The target is SixA, a phosphohistidine phosphatase from Paludisphaera. The site is a mostly helical surface flanked by loops, with both charged and hydrophobic side chains. The binder is a nanobody, numbered sequentially along its chain, as is the target.

Target sequence: MWELYIVRHGIAVDRGTPGIPDDERPLTPRGEKRMREVAAGLAALELPVDRIASSPLPRARRTAEILAHGLRMAADVEIAAVLRAESTARDVAEWLGLQPEAPLMIVGHNPTLDELLSLLLLDDPRALRFEFKKGGVACLRRPSSDGERHVLEWLAPPKLLRRLGDD

Starting nanobody: QVQLVESGGGLVQAGGSLRLSCAASGYTSSDNHRGWFRQAPGKEREGVAAMFLESGRTLYADSVKGRFTISRDKGKNTVYLQMDSLKPEDTATYYCAASEGSFFVNRFKQWGQGTQVTVSS

The two are predicted to dock like this:
Amino acid sequence: MWELYIVRHGIAVDRGTPGIPDDERPLTPRGEKRMREVAAGLAALELPVDRIASSPLPRARRTAEILAHGLRMAADVEIAAVLRAESTARDVAEWLGLQPEAPLMIVGHNPTLDELLSLLLLDDPRALRFEFKKGGVACLRRPSSDGERHVLEWLAPPKLLRRLGDD
Amino acid sequence: QVQLVESGGGLVQAGGSLRLSCAASGYTSSDNHRGWFRQAPGKEREGVAAMFLESGRTLYADSVKGRFTISRDKGKNTVYLQMDSLKPEDTATYYCAASEGSFFVNRFKQWGQGTQVTVSS
């Protein structure tokens, strides 16, 4: 049994900003600051994860870099094309099935992450009425037995995590 | 319950090829997937390739894409892993695995004993 951490990237420059293609939108300075605060909150939980994979898009990649740094991960951020915005929840779930049997953090995009959470918990990408906030995190426990669904351990909006890091 | 036996491992020079076989025996009405995994000493076991038996759809780890090919002989209930352009970092024990679970929760419950692949530089 091991943990999966699902993270929606932090606050990025708005869509349609002149001069910035949608797939090149970076985190805003506020987005970076808030992600560092989220990372501090996650660090307080002493998570047993030392591996993080990210969408190749700049806003996700930068989110992952901030998290890896704040969590003191030894390994570099891995880039996984399947985590990009266009991928389906099914694509991501299939990719997860090939990953090493160890705790993993992934950084991606909505609506794919909302649908992934629903798919892993309920075997239906549209069953769960939930929306990840930017910088929000879910922790699932991955079953070791074939046919068992993931178990939701916790789900935290970014504000909760940032406040946890204040202490 | 399905039983899996791997064969075809061995020693090969970098740039060479090997073909692994995974013969399945036994029966299950919900047998959905076959996968190849590998584990190098001191590392976690990782997925290499998988096949959905009903559709024939295949998946590959990025590290092997374009070099490895998973295939099936339906008549013999055997799955193969063709490994081309082998590199020293492909050195590992290779395991065949089977899943009987949900299509969207790809957990492999049945495992073979493994076959060693060693790629010399």
């Amino acid at each position: 049994m091991w943990e999966l951490y699902i993270v929606r990237h932090g606050i990025a420059v708005d869509r349609g900003t002149p001069g910035i293609p949608d797939d090149e939108r970076p985190l805003t300075p506020r987005g970076e600051k808030r992600m560092r605060e989220v990372a501090a909150g996650l660090a307080a939980l002493e998570l047993p994860v030392d591996r993080i994979a990210s969408s190749p898009l700049p806003r996700a990649r930068r989110t992952a870099e901030i998290l890896a740094h704040g969590l003191r991960m030894a390994a570099d951020v891995e880039i996984a094309a399947v985590l990009r915005a266009e991928s389906t929840a099914r694509d991501v779930a299939e990719w997860l099935g090939l990953q090493p049997e160890a705790p993993l953090m992934i950084v991606g995009h909505n609506p794919t992450l909302d649908e992934l959470l629903s798919l892993l918990l309920l075997d239906d990408p549209r069953a769960l009425r939930f929306e990840f906030k930017k910088g929000g995190v879910a922790c699932l426990r991955r079953p070791s037995s074939d046919g068992e669904r993931h178990v939701l351990e916790w789900l935290a909006p970014p504000k909760l995590l940032r406040r946890l890091g204040d202490d | 319950q399905v039983q899996l036996v791997e064969s075809g491992g061995g020693l090969v020079q970098a740039g060479g090829s090997l073909r692994l076989s995974c013969a399945a025996s036994g029966y299950t009405s919900s047998d959905n997937h076959r996968g190849w995994f590998r584990q190098a000493p001191g590392k976690e076991r990782e997925g290499v390739a998988a096949m959905f038996l009903e559709s024939g759809r295949t998946l590959y780890a990025d590290s092997v894409k374009g070099r490895f090919t998973i295939s099936r002989d339906k008549g013999k209930n055997t799955v193969y892993l063709q490994m081309d352009s082998l590199k020293p970092e492909d050195t590992a024990t290779y395991y065949c695995a089977a899943s009987e679970g949900s299509f969207f929760v790809n957990r492999f419950k049945q495992w073979g004993q493994g076959t060693q692949v060693t790629v010399s530089s």

All structures here are computed, as is every verdict on whether binding rises, falls or holds. Each mutant is built on and compared with the template, the best design so far. Mutations are always in the nanobody.

## Mutant 1: positions 52, 59 and 100

With Phe52Leu and Leu59His in CDR2 and Glu100Asp in CDR3, predicted binding is sharply reduced. In the template, Phe52 and Leu59 both lie against target Glu94, while Glu100 has no lasting partner. The mutant cannot be placed reliably on the target. Disturbed packing around Glu94 is a plausible cause, but the three changes are inseparable.

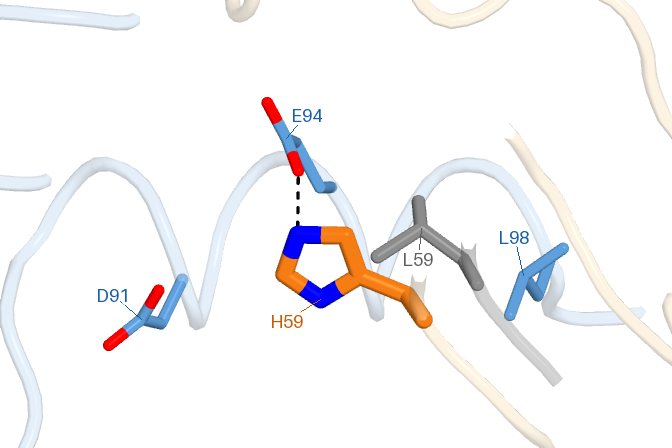
Leu59His near target Asp91, Glu94 and Leu98, with the old side chain gray, the new one orange and target residues blue. These views use one predicted model apiece and draw its polar contacts as dashes; a bond that most other predictions lack is treated as absent in the text.

## Mutant 2: position 50

Ala50Ser, in CDR2, makes the modelled interaction much weaker. Ala50 only grazes target Leu98, yet adding a hydroxyl leaves the binding mode uncertain. Perhaps a polar group is costly beside that leucine.

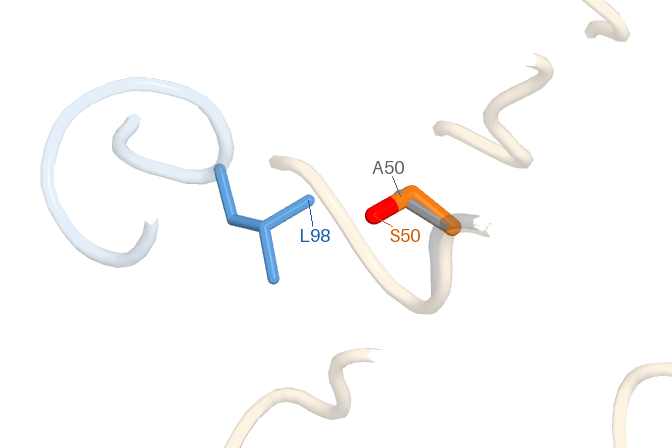
Ala50Ser, overlaid on the template's pose, beside target Leu98.

## Mutant 3: positions 59 and 107

The mutant carrying Leu59Phe and, in CDR3, Arg107Ile is predicted to bind far more weakly. A ring replaces the leucine against target Glu94, and an arginine that brushes target Gly147 loses its charge. No dependable complex emerges, and either change could be responsible.

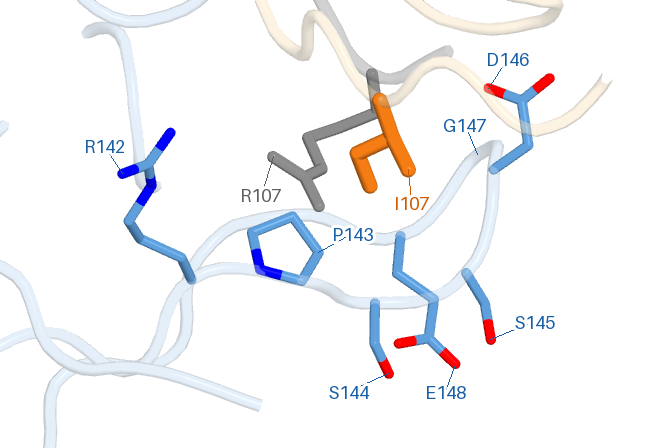
Arg107Ile with the target loop from Arg142 to Glu148.

## Mutant 4: positions 99 and 105

Ser99Thr and Val105Ile, both in CDR3, leave predicted binding essentially unchanged. Neither serine nor threonine at 99 holds a target contact. Val105 skims target His150, whereas the longer isoleucine rests on target Asp123. The extra packing brings no net gain, so the template stays.

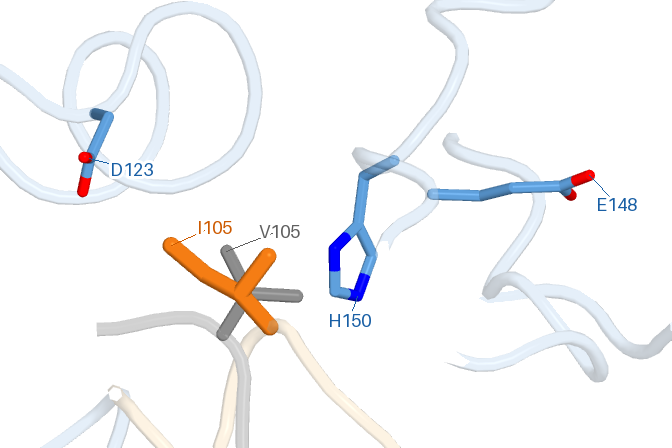
Val105Ile near target Asp123, Glu148 and His150.

## Mutant 5: positions 59 and 102

Predicted affinity decreases steeply when Leu59His is paired with Ser102Asn in CDR3. The template's Leu59 packs against target Glu94, and Ser102 hydrogen-bonds to target Asp123. Asparagine can also donate such a bond, but its different reach may not suit. With no convincing model of the complex, the cause stays open.

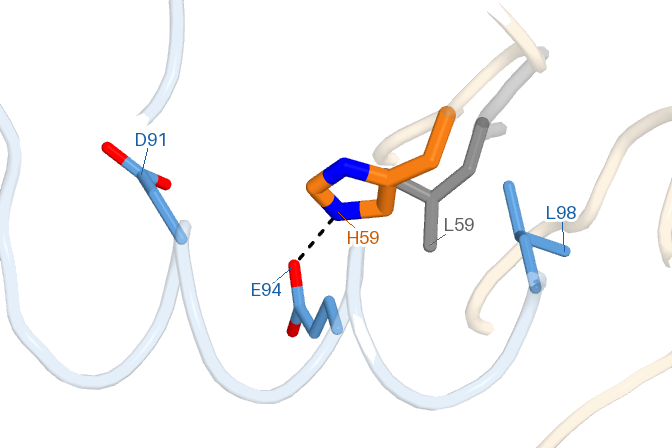
Leu59His near target Asp91, Glu94 and Leu98.

## Mutant 6: positions 57 and 101

Arg57Lys in CDR2 and Gly101Asn in CDR3 give a mutant that is far inferior by the score. Arg57 forms salt bridges with target Asp91 and Glu94, despite target Arg90 nearby. Lysine keeps the charge but lacks the broad guanidinium group for spanning carboxylates. Gly101 has no persistent contact, though replacing it could restrict the loop. Either might explain why no clear pose is found.

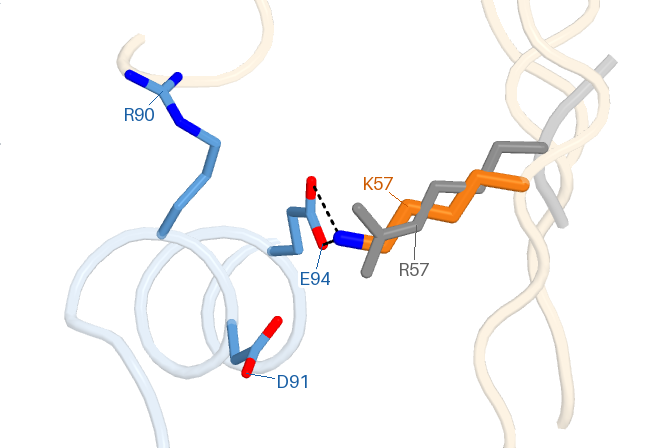
Arg57Lys with target Arg90, Asp91 and Glu94.

## Mutant 7: position 104

Phe104Gln, in CDR3, greatly reduces predicted binding. The phenylalanine makes only glancing contact with target Ala93, too little to explain why the mutant loses a well-defined pose. A polar amide may suit this spot or the loop's shape poorly.

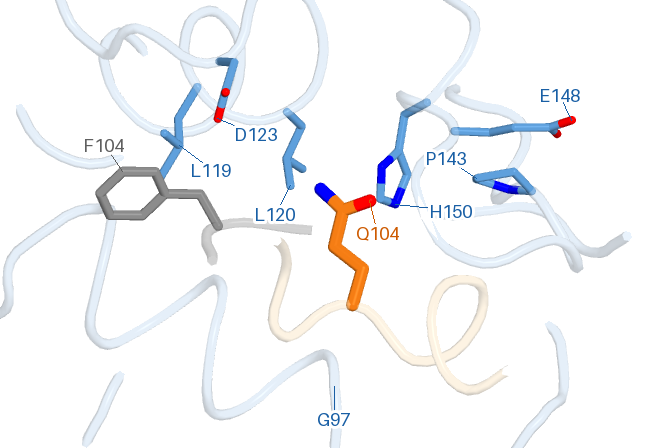
Phe104Gln, overlaid on the template's pose, near target Leu119, Leu120, Asp123 and His150.

## Mutant 8: positions 59, 99 and 106

The modelled interaction gets weaker with Leu59Tyr plus the CDR3 mutations Ser99Arg and Asn106Tyr. Of the original residues, only Leu59 consistently meets the target, at Glu94. All three replacements are bulkier, so crowding is possible, but the predicted placement is too uncertain to tell.

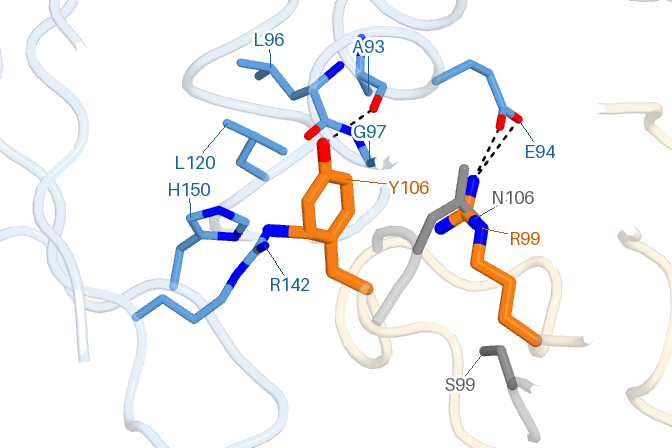
Asn106Tyr and Ser99Arg with target Ala93, Glu94, Gly97 and Arg142.

## Mutant 9: position 106

With Asn106Pro alone, predicted affinity increases. Asn106 has no stable partner, but proline settles against target Gly97, where the absence of a side chain lets a ring approach the helix closely. Proline may also stiffen CDR3 in a useful shape.

The whole nanobody shifts. Framework Phe37 now meets target Leu98, and Phe52 and Arg57 pack against target Arg90. Framework Glu44 leaves target Ala102, and Arg45 gives up its salt bridge and backbone hydrogen bond to target Glu101. This mutant becomes the template.

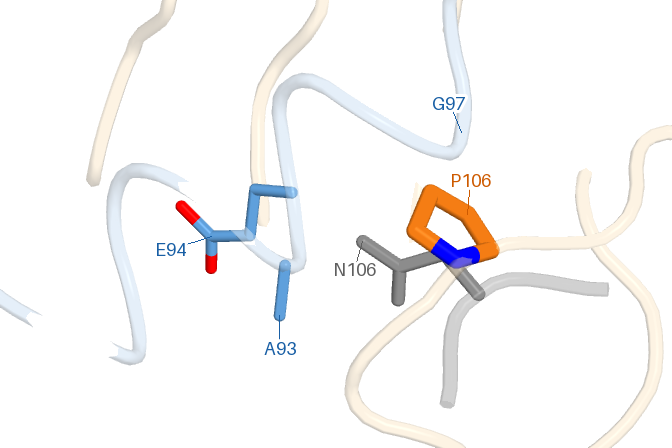
Asn106Pro with target Ala93, Glu94 and Gly97.

## Mutant 10: positions 59, 103 and 107

Leu59Gln, combined with Phe103Tyr and Arg107Glu in CDR3, is predicted to bind much more weakly. In the shifted template, Leu59 lies against target Glu94, Trp95 and Leu98, and Phe103 against target Glu148. Arg107 pairs with target Glu101 and hydrogen-bonds to the target backbone at Pro143 and Ser145. Glutamate would forfeit those bonds and face a like charge, while glutamine would make a hydrophobic contact polar. Both may contribute to the lack of a credible complex.

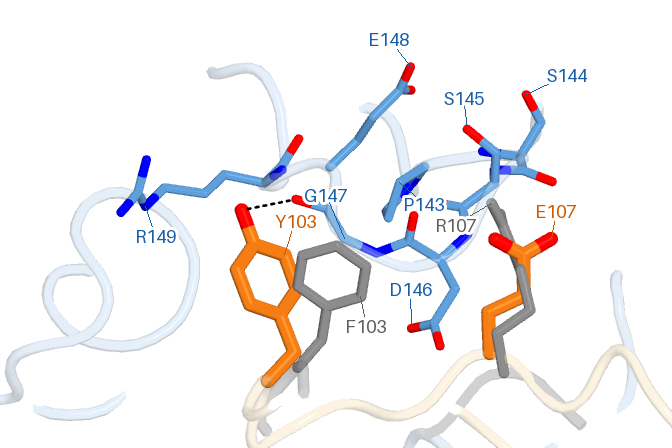
Arg107Glu and Phe103Tyr with the target loop from Pro143 to Arg149.

## Mutant 11: position 57

Predicted binding falls heavily with Arg57Gln, and the pose becomes unreliable. Neutral glutamine cannot keep the arginine's salt bridges to target Asp91 and Glu94. As this is the only change, those bridges appear to outweigh any repulsion from target Arg90.

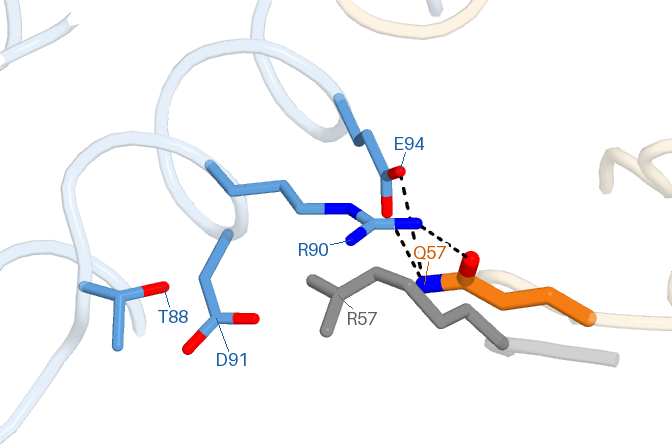
Arg57Gln with target Thr88, Arg90, Asp91 and Glu94.

## Mutant 12: positions 103, 105 and 107

Three CDR3 mutations, Phe103Trp, Val105Leu and Arg107Gln, make the modelled interaction far weaker. The template's Val105 nestles among target Ala93, Leu96, Arg142 and His150, where leucine may fit badly. Tryptophan adds bulk by target Glu148, and glutamine removes the charge that pairs with target Glu101. No trustworthy structure results to distinguish these possibilities.

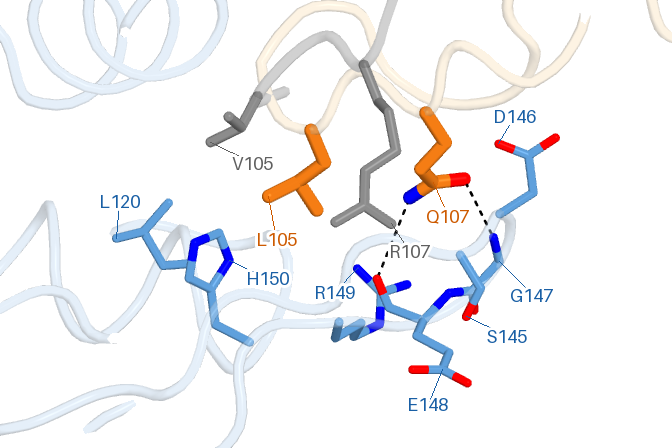
Arg107Gln and Val105Leu with target Leu120 and the loop from Ser145 to His150.

## Mutant 13: positions 59 and 106

Leu59Ser with Pro106Thr causes a large decrease in predicted affinity, leaving no settled pose. Serine offers little to cover target Glu94, Trp95 and Leu98, and threonine replaces the ring on target Gly97. Both probably loosen the fit against the helix, in unknown proportions.

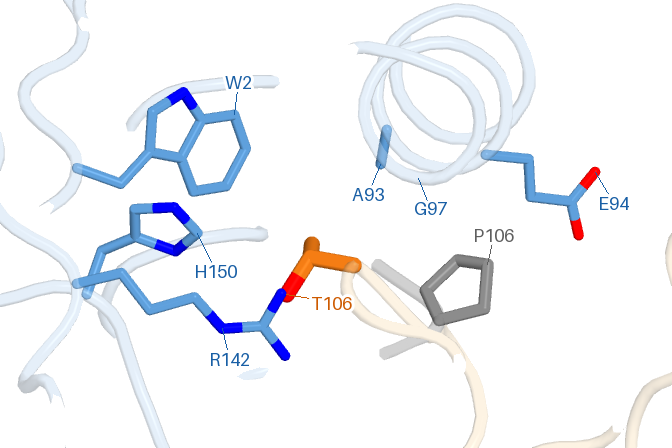
Pro106Thr, overlaid on the template's pose, near target Ala93, Glu94 and Gly97.

## Mutant 14: positions 52 and 109

Phe52Arg in CDR2 and Lys109Arg in CDR3 together improve predicted binding. Position 52 trades packing on target Arg90 for a salt bridge with target Glu94, although Arg90's like charge remains close. Lys109 pairs with target Asp146, whereas arginine reaches target Glu101 as well.

Elsewhere, His33 in CDR1 gains a hydrogen bond to Glu94, Arg57 moves off Arg90, and Val105 loses touch with target His150. Better charge pairing probably explains the gain, though neither mutation is tested alone. Both enter the template.

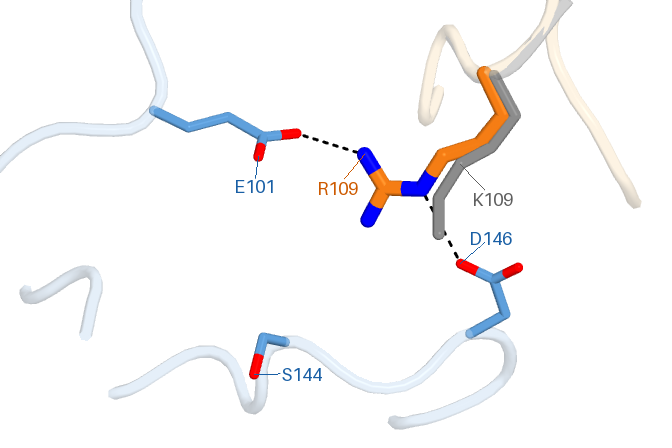
Lys109Arg with target Glu101, Ser144 and Asp146.

## Mutant 15: positions 33, 103 and 104

With His33Arg in CDR1 and Phe103Arg and Phe104Ala in CDR3, the nanobody is predicted to bind more tightly. Arg33 replaces histidine's hydrogen bond to target Glu94 with packing and a salt bridge. Phe103 rests on target Gly147, whereas Arg103 hydrogen-bonds to that backbone, pairs with target Asp123 and packs against target Arg149 despite their like charges.

Phe104 touches target Arg90, Leu119 and Asp123. Alanine keeps only Leu119, perhaps clearing Asp123 for Arg103, so a ring is not essential here. Val105 also regains target His150, while Arg52 packs on Glu94 and Arg107 on target Asp146. The credit belongs to the three mutations jointly, and all are kept.

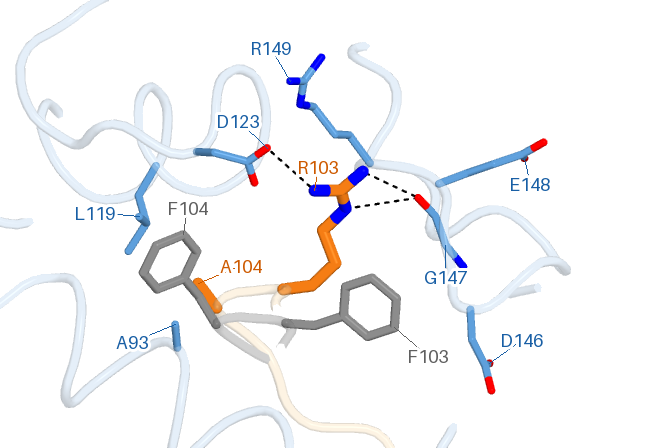
Phe103Arg and Phe104Ala with target Leu119, Asp123, Gly147 and Arg149.

## What the target wants

Mutant 15 is the best design overall, carrying His33Arg, Phe52Arg, Phe103Arg, Phe104Ala, Asn106Pro and Lys109Arg. It has a confidently modelled interface and is predicted to bind far more tightly than the starting nanobody.

Final sequence: QVQLVESGGGLVQAGGSLRLSCAASGYTSSDNRRGWFRQAPGKEREGVAAMRLESGRTLYADSVKGRFTISRDKGKNTVYLQMDSLKPEDTATYYCAASEGSRAVPRFRQWGQGTQVTVSS

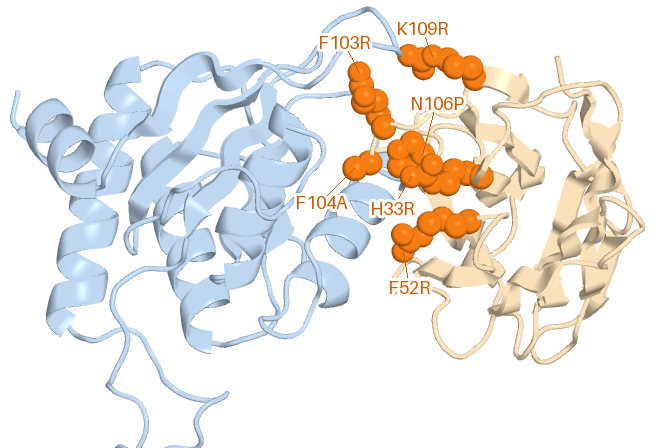
The final complex, with the target pale blue, the nanobody pale orange and side chains that differ from the start as orange spheres.

The predictions favor arginines facing the target's acidic residues: binder positions 33 and 52 at Glu94, 57 at Asp91, 103 at Asp123, and 107 and 109 at Glu101 and Asp146. Between these, they favor close nonpolar packing. Binder Pro106 and Phe108 cover target Gly97, Val105 meets Ala93, Leu96 and His150, Ala104 meets Leu119, and Leu59 lies on Glu94 and Trp95. The framework contributes too, with Phe37 packing on target Leu98 and Gly47 bonding to its backbone.

The clearest things to avoid, each tested alone, are serine at 50, glutamine at 104 and neutralizing Arg57 with glutamine. Every mutant that replaces Leu59 or Arg107 also has weaker predicted binding, but always with other mutations present, so the case for keeping those two is suggestive rather than established.